The surface this antibody Fv covers on its target, a Smr/MutS family protein from Myxococcia, consists mainly of strands and an adjoining helix, where leucines lie among acidic and basic side chains. All the structures and binding effects described here are computed, and none has been measured.

The target sequence is: MPPPAGGRAFVSPSKAAEPLLLEREANGLVLGKRPKAHRSILDALEDPRLEVDAKCDLHGHTAREAEREVLRFVRECQSRGKRWVLIIVGKGKHSAGGKPTLQSSVADALAKRAPARYVLAFRTAPRHLGGAGALVARLVDRL

The starting design is: VH: DVQLKQSGPGLVQPSQSLSITCTVSGFSLTDYNVHWVRQSPGKGLEWLGVIEHDGKTHYNAAFISRLTISKDNSKSQVFFKMNSLQANDTGIYYCGRESLRGYINYWGQGTSVTVSS VL: DIQMTQTTSSLSASLGDRVTISCRASQDVRNHLNWYQQKPDGTVKLLIYYASNLYSGVPSRFSGSGSGTDYSLTISNLEQEDIATYFCQQDPRRPLTFGGGTKLEIK

Co-folded model of the target and the binder:
């Protein structure tokens, strides 16, 4: 008798894929959340003791490669019931001179493109999970 | 650019109703919650209620019997109506948009309301 | 309901001073504590969220600290534009509740 986890939504990825709202903070942090997801999901993403269930390393990828890989990663993780995932984007040398960074590109994908089907919320990782070099996400619960 | 602009009368007679319209721009009412807060000389800031992105409302128990919050998503307007006003309802009434993080990050300019006989 | 208390209702200080405004919650708010500035013309702006995070566009002379039930807003190097009333507010529970405010005047 497994109860619904997290309490948000048991939603088929193909049916409930609404874009996430994306907020960008002046200090460079990003935050995404489905409009209907409960705010408490963001509290969990900000918890300094947060542990993730899986990691994906996109360090060194182009933006197009990273979008494809993050889609595969979040889809696979969601299908296996993983809830909290880490997406490593690295800080990148080109972030010093040019924008967008890989973090910015992956954040756009998670909020607005195919990966959004599998994501309830995400943010720039807290320091213990890599800070600006990573994003941490809460995935849609498995049915 | 996110803005909340308030309208409505400033002078109300006792026992009458107060209506304020909060017209929003720069965001969709289907995506964000809008709160109402008032400031009175005797009680400071009081939360009155919220209308959520999906239209569900929650009210402060002290006001639930006489307060109605509603909205028209297509007109980007939130409506505040409070009945049976008394002198101690005098104050400044604000609407405010809730951030994804739960704080109110954009406030209307305020509507000053005086209840006098 | 969670009651928020600011024991200092008004405060006078000189330009360039450092001031600290205290706020106490009646129960643990787990750093879900925000600080707002209300200017004399009635304009309200967010300064600090989650106890210590500086909101976008807010000068760095503002800072927040605290945990549990006890929180503080610190303004260093006071400027004329800092004449305002400052409110703490908790948001983990509805009804949202505010402190009574601390009115800051500059001599």
């Amino acid at each position: 008798m497994p109860p619904p986890a997290g309490g948000r939504a048991f939603v088929s990825p193909s049916k409930a894929a609404e874009p996430l709202l994306l907020e960008r903070e002046a200090n460079g942090l990003v935050l995404g959340k489905r409009p209907k997801a409960h705010r408490s999901i963001l509290d969990a993403l900000e918890d300094p003791r947060l542990e993730v269930d899986a990691k994906c390393d996109l360090h060194g990828h182009t933006a197009r490669e990273a979008e494809r890989e993050v889609l595969r990663f979040v889809r696979e993780c969601q299908s296996r019931g993983k809830r909290w995932v880490l997406i490593i984007v690295g800080k990148g040398k080109h972030s010093a001179g040019g924008k967008p960074t890989l973090q910015s590109s992956v954040a756009d994908a998670l909020a607005k493109r195919a990966p959004a089907r599998y994501v309830l919320a995400f943010r720039t990782a807290p320091r213990h999970l890599g800070g600006a070099g990573a994003l941490v996400a809460r995935l849609v619960d498995r049915l | 650019d996110v803005q909340l602009k308030q309208s409505g009368p400033g002078l109300v007679q006792p026992s009458q109703s107060l209506s304020i319209t909060c017209t929003v721009s720069g965001f969709s009412l289907t995506d964000y919650n809008v709160h109402w807060v008032r400031q009175s000389p005797g009680k400071g800031l009081e939360w009155l209620g919220v209308i959520e992105h999906d239209g569900k409302t929650h009210y402060n128990a002290a006001f639930i019997s006489r307060l109605t919050i509603s909205k028209d998503n297509s007109k980007s307007q939130v409506f505040f109506k409070m009945n049976s006003l008394q002198a101690n309802d005098t104050g400044i009434y604000y609407c405010g948009r809730e951030s994804l993080r739960g704080y109110i990050n954009y406030w209307g300019q305020g509507t000053s309301v005086t209840v006098s006989s | 309901d969670i009651q928020m208390t600011q024991t200092t209702s008004s405060l006078s200080a000189s330009l360039g001073d450092r001031v600290t405004i205290s706020c106490r919650a009646s129960q643990d708010v787990r750093n879900h504590l925000n600080w707002y500035q209300q200017k004399p013309d009635g304009t309200v702006k967010l300064l600090i969220y989650y106890a210590s995070n500086l909101y976008s566009g807010v000068p760095s002379r503002f800072s927040g600290s605290g945990s549990g039930t006890d929180y503080s807003l610190t303004i260093s190097n006071l400027e004329q534009e800092d004449i305002a009333t400052y409110f703490c507010q908790q948001d983990p529970r509805r009804p949202l509740t505010f402190g009574g405010g601390t009115k800051l005047e500059i001599k």

Numbering runs sequentially along each chain, not by an antibody scheme. Binder residues are labelled heavy or light, and residues with no chain label belong to the target.

At the start, heavy CDR-H3 lies against the strand residues L21, E23, E25 and L31, while the light chain reaches R39 and D43 on the helix and also touches E25. Each mutant is made from, and compared with, the working design, meaning the best one so far.

The outcome of heavy L100V is a large predicted loss of binding. This CDR-H3 leucine packs against L21, E23 and K33, and its backbone hydrogen-bonds to E23. With valine, the complex cannot be modelled reliably. Valine is shorter and branches next to the backbone, so it probably cannot fill the same space.

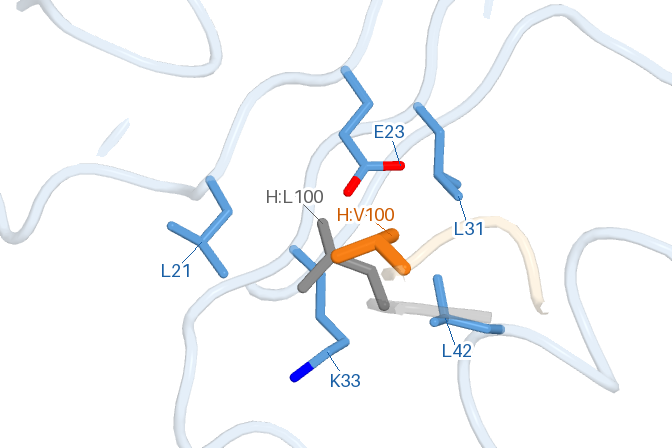
Heavy L100V is shown near L21, E23 and K33, with the old side chain gray, the new one orange and target residues blue. Each close-up shows one of several predicted models, with close polar atoms joined by dashes; a bond that most other predictions lack is treated as absent in the text.

Looking at heavy D31L/L100P/G102S with light D91T, the predicted verdict is strongly unfavorable. Originally heavy D31 rests on L21, heavy G102 grazes R39, and light D91 forms a salt bridge with R39. The mutant has no dependable placement. Proline could distort the loop at heavy 100, but the swaps cannot be judged separately.

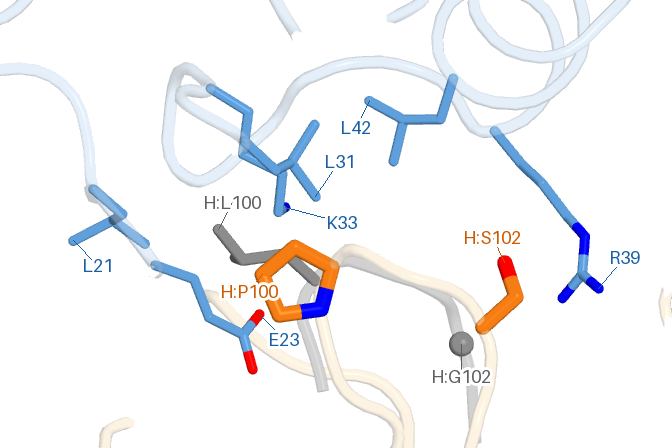
Heavy L100P/G102S is shown with L21, E23, K33 and R39.

For heavy E98M, the predicted call is sharply reduced binding. This CDR-H3 glutamate only brushes R39, yet methionine leaves the binder's position uncertain. The contacts do not explain so large an effect, though the acid may support the loop's shape or complement the nearby positive charge.

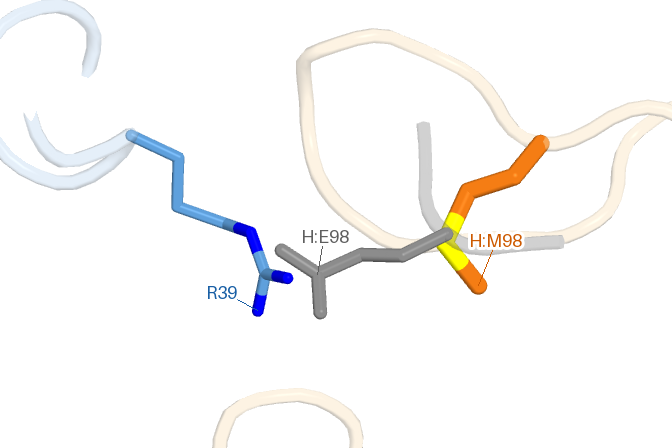
Heavy E98M is shown beside R39.

With heavy S99L/G102M and light Y49L/D91S, predicted affinity falls steeply. The swaps remove the groups through which heavy S99 hydrogen-bonds to E23, framework residue light Y49 hydrogen-bonds to E25, and light D91 pairs with R39. No credible complex emerges. Hydrophobic side chains plausibly make poor partners for these acids, although no one swap can be blamed.

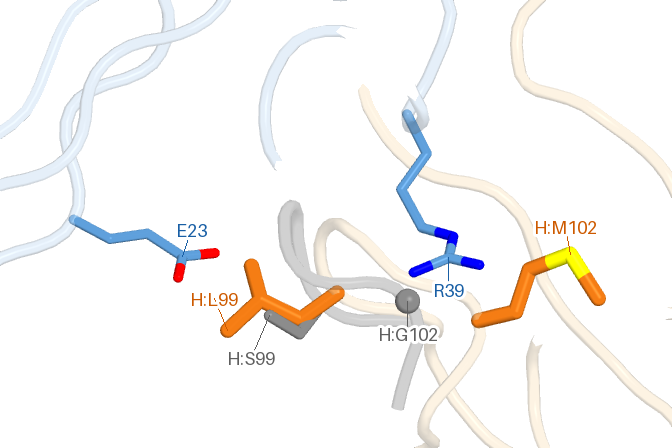
Heavy S99L/G102M is shown with E23 and R39, the mutant laid onto the earlier design's pose.

Heavy S99A alone gives a large predicted loss of binding. Alanine lacks only the hydroxyl that bonds to E23, and the binding arrangement still becomes uncertain. This suggests that the hydrogen bond helps seat CDR-H3 on the strand.

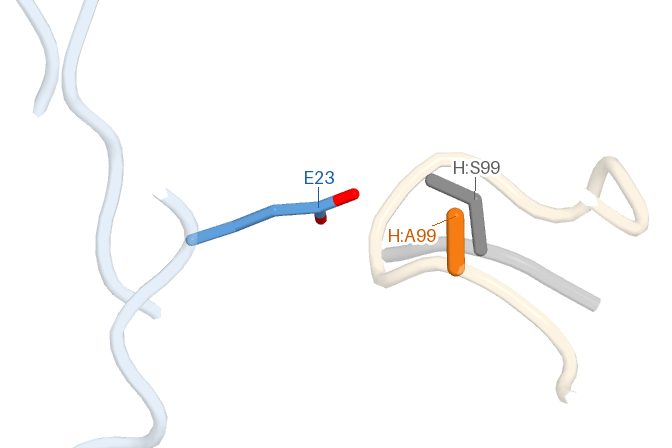
Heavy S99A is shown beside E23.

The predicted verdict on heavy Y32K/H53Y/E98D/R101Y is strongly unfavorable. Heavy Y32 packs on L21, and heavy H53 skims P35 and K36. Heavy R101 covers L31 and forms salt bridges with E25 and E46, which tyrosine cannot reproduce. That may matter, but the mutant yields no trustworthy contacts to separate the causes.

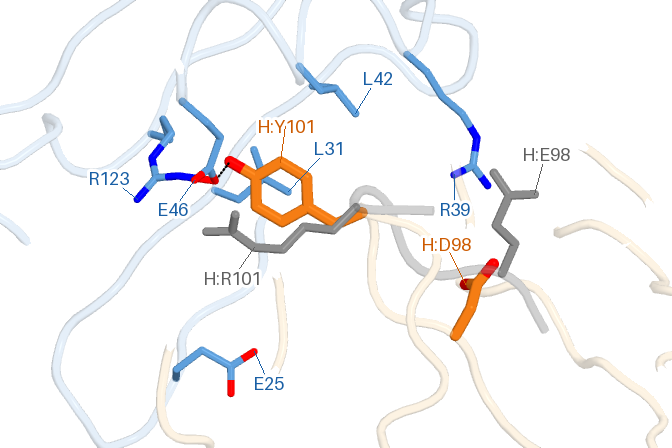
Heavy R101Y/E98D is shown with E25, L31, R39 and E46.

For heavy D31I/R97L/R101G with light H32N, the predicted call is much weaker binding. Glycine removes the whole heavy R101 side chain, leucine takes the charge from heavy 97 near E23, and the light histidine bonded to D43 is replaced. The model finds no convincing fit, perhaps because positive charge is lost opposite an acidic patch.

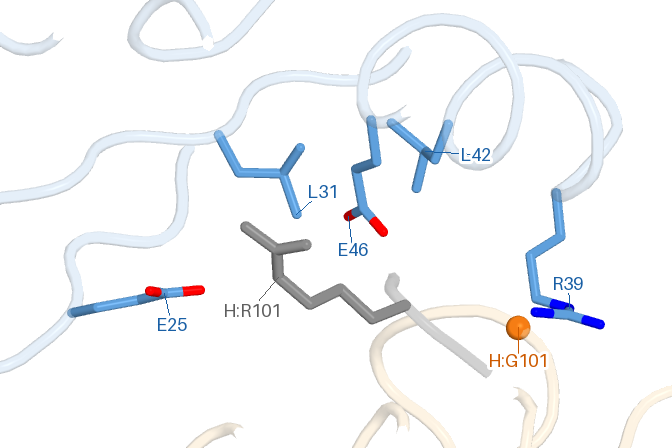
Heavy R101G is shown with E25, L31 and E46, the mutant laid onto the earlier design's pose.

With heavy D31E/Y32N and light Y50R/D91N, predicted affinity increases. The longer heavy E31 in CDR-H1 still packs on L21, and now also touches L22, hydrogen-bonds to its backbone and forms a salt bridge with K112. In CDR-L2, light R50 forms salt bridges with D43 and E46, where tyrosine hardly reached E46. Heavy H53 also settles against L21.

In exchange, heavy N32 makes no lasting contact here, and light N91 gives up the salt bridge to R39. The new charge pairs are a plausible source of the gain, but the credit belongs to the group. All four swaps enter the working design.

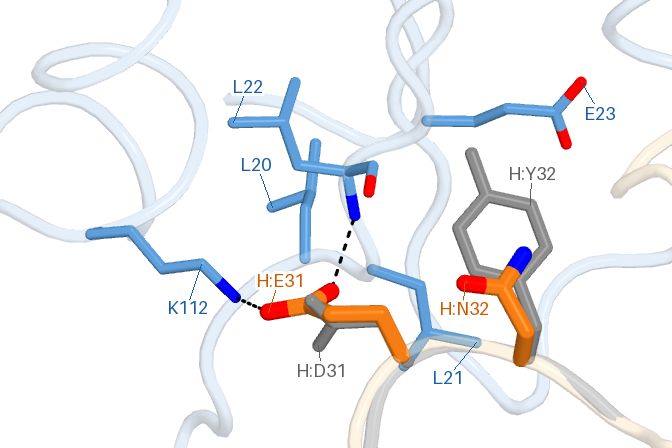
Heavy D31E/Y32N is shown with L21, L22 and K112, the old binder laid onto the new pose.

The outcome of heavy Y103F is a predicted gain in binding. Neither aromatic residue touches the target consistently, but heavy N105 and light Y55 both acquire hydrogen bonds to E25. Removing the hydroxyl may let CDR-H3 and its neighbors settle differently. The swap is carried forward.

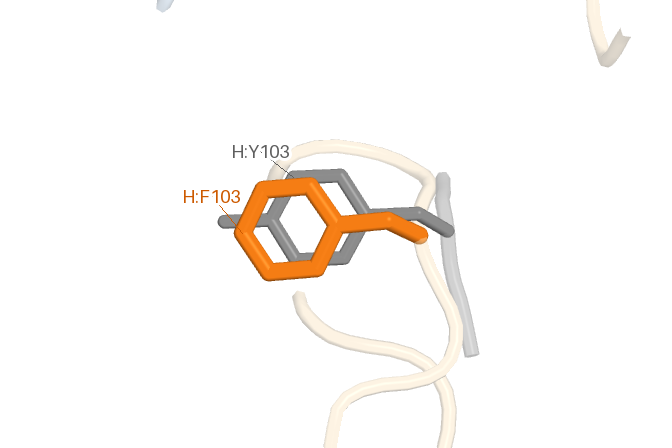
Heavy Y103F is shown with no target residue close enough to draw.

Looking at heavy N105D, the predicted verdict is neutral. The asparagine's hydrogen bond to E25 gives way to a negative charge near E23. Light Y55 also loses its bond to E25 and heavy L100 leaves G32, while heavy R101 gains packing on L42. These changes may roughly cancel, and the working design keeps asparagine.

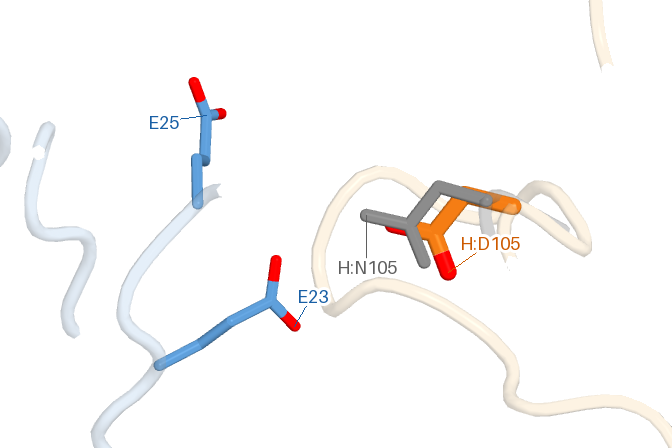
Heavy N105D is shown with E23 and E25.

For light P92K, the predicted call is enhanced binding. Proline and lysine alike only graze R39 from CDR-L3. The gains appear elsewhere, as light H32 hydrogen-bonds to R39 and heavy R101 packs on L42. Releasing proline's backbone constraint may help the neighboring loops meet the helix. Lysine joins the working design.

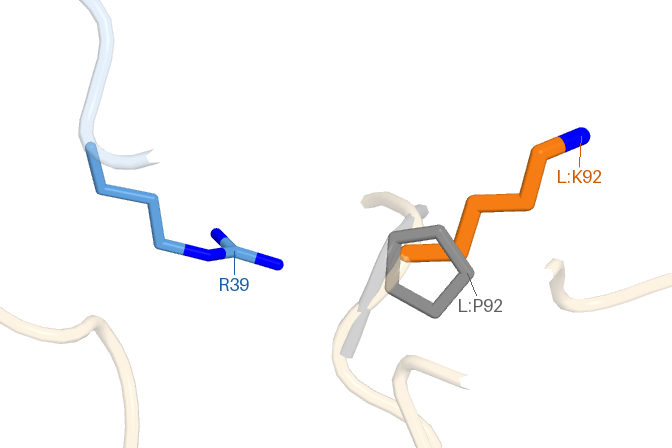
Light P92K is shown beside R39.

The heavy E31S mutant's predicted affinity is about maintained. Serine loses the K112 salt bridge and the bond to the L22 backbone, remaining only loosely against L21 and L22, while heavy L100 gains packing on K33. The glutamate's contacts therefore seem dispensable, which cautions against crediting them for the earlier gain. Glutamate stays, since serine offers no advantage.

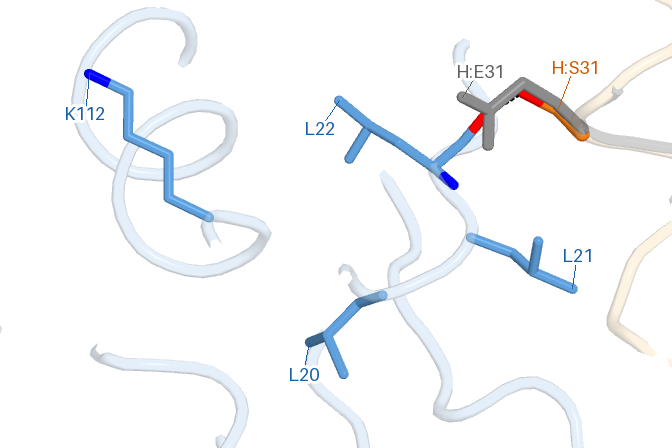
Heavy E31S is shown with L21, L22 and K112.

The outcome of heavy R97Q is a predicted loss of binding. In the working design, this arginine at the base of CDR-H3 packs on E23 and forms salt bridges with E23 and E25. Glutamine scarcely reaches E23. Light Y55 gains packing on E25, but the hydrogen bond heavy N32 now makes to E23 disappears, as do the heavy N105 bond to E25 and heavy R101 packing on L42. The positive charge appears to organize the network around these acids.

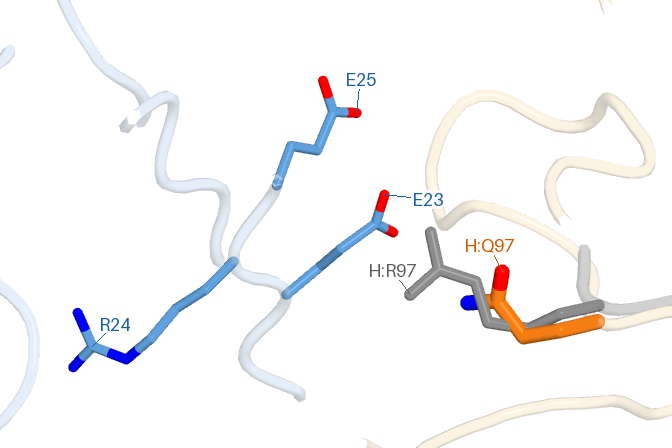
Heavy R97Q is shown with E23 and E25.

Looking at heavy R101I, the predicted verdict is strongly unfavorable. The arginine by now packs on L31 and L42, despite lying near the like-charged R123. Isoleucine avoids that repulsion, keeps L42 and makes a backbone hydrogen bond to R39, but loses L31. Hydrogen bonds from heavy E31 to L22 and from heavy N32 and S99 to E23 also vanish. Arginine's long, flexible side chain may be what holds the loop across strand and helix together.

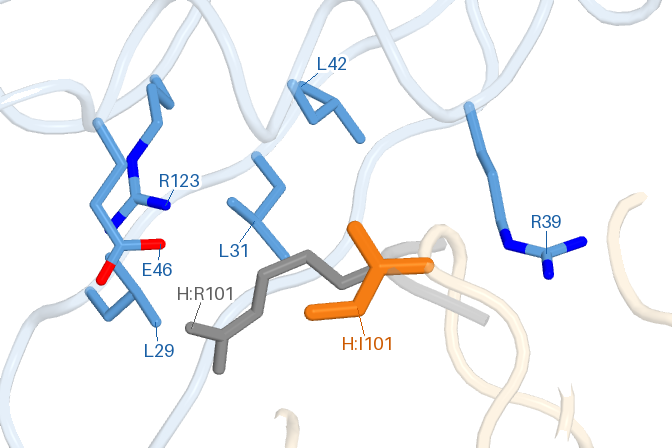
Heavy R101I is shown with L31, R39, L42 and R123.

For heavy G102R, the predicted call is greatly reduced binding. Where glycine only skims R39, arginine presses against it, setting like charges together. Light H32 and N91 gain contacts with R39, but heavy N32 loses its bond to E23. Repulsion and crowding probably outweigh the extra contact, and crowding could also apply to the earlier serine and methionine here.

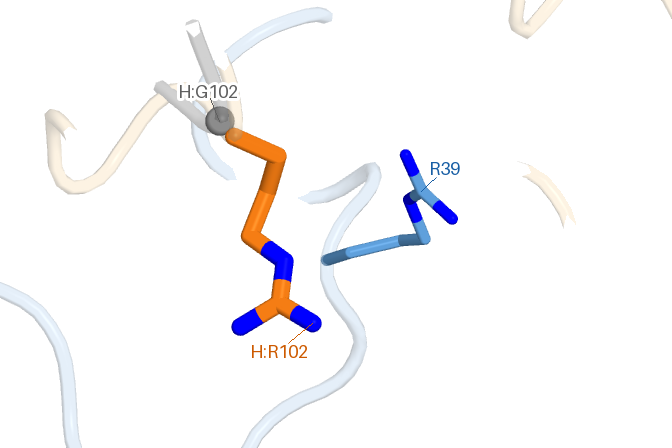
Heavy G102R is shown beside R39.

With heavy N32H/N105H and light Y55N/S56I, predicted affinity decreases. Heavy H32 rests on E23 without the hydrogen bond, heavy H105 only brushes E25, and light N55 drops out of contact. Light I56 trades serine's bond to N27 for packing on E25. Heavy R97 loses its E25 salt bridge and its packing on E23, and heavy R101 shifts from L42 to E46. Taken together, the swaps seem to replace polar bonds with packing that suits the acids less well.

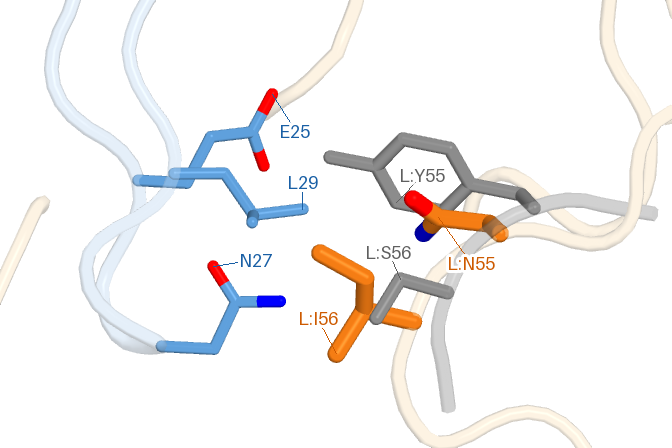
Light S56I/Y55N is shown with E25, N27 and L29.

The best design overall carries heavy D31E/Y32N/Y103F and light Y50R/D91N/P92K. It is predicted to bind far better than the start, with a confidently modelled interface.

Its sequence is: VH: DVQLKQSGPGLVQPSQSLSITCTVSGFSLTENNVHWVRQSPGKGLEWLGVIEHDGKTHYNAAFISRLTISKDNSKSQVFFKMNSLQANDTGIYYCGRESLRGFINYWGQGTSVTVSS VL: DIQMTQTTSSLSASLGDRVTISCRASQDVRNHLNWYQQKPDGTVKLLIYRASNLYSGVPSRFSGSGSGTDYSLTISNLEQEDIATYFCQQNKRRPLTFGGGTKLEIK

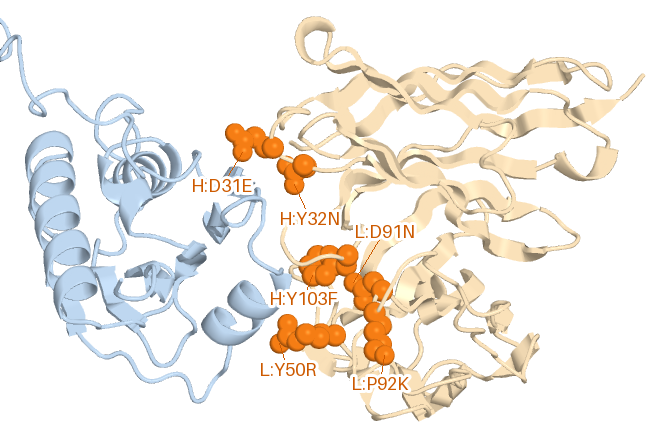
The final complex is shown with the target pale blue, the binder pale orange and side chains that differ from the start as orange spheres.

The predictions favor a binder centered on CDR-H3. The acidic pair E23 and E25 wants a positive charge at heavy 97 and a hydroxyl at heavy 99, with hydrogen-bond donors around them at heavy 32, 105 and 106. The leucine surface of L21, L31 and L42 favors leucine at heavy 100 and arginine at heavy 101. On the helix, D43 and E46 are well matched by arginine at light 50, and R39 by neutral polar partners at light 32 and 91.

Heavy F103 and light K92 appear to help indirectly, while heavy 31 tolerates serine and heavy 105 tolerates aspartate. The predictions argue for keeping heavy E98 and G102, and against shortening heavy 100 or 101, placing a bulky positive side chain against R39, or stripping polar partners from E23 and E25.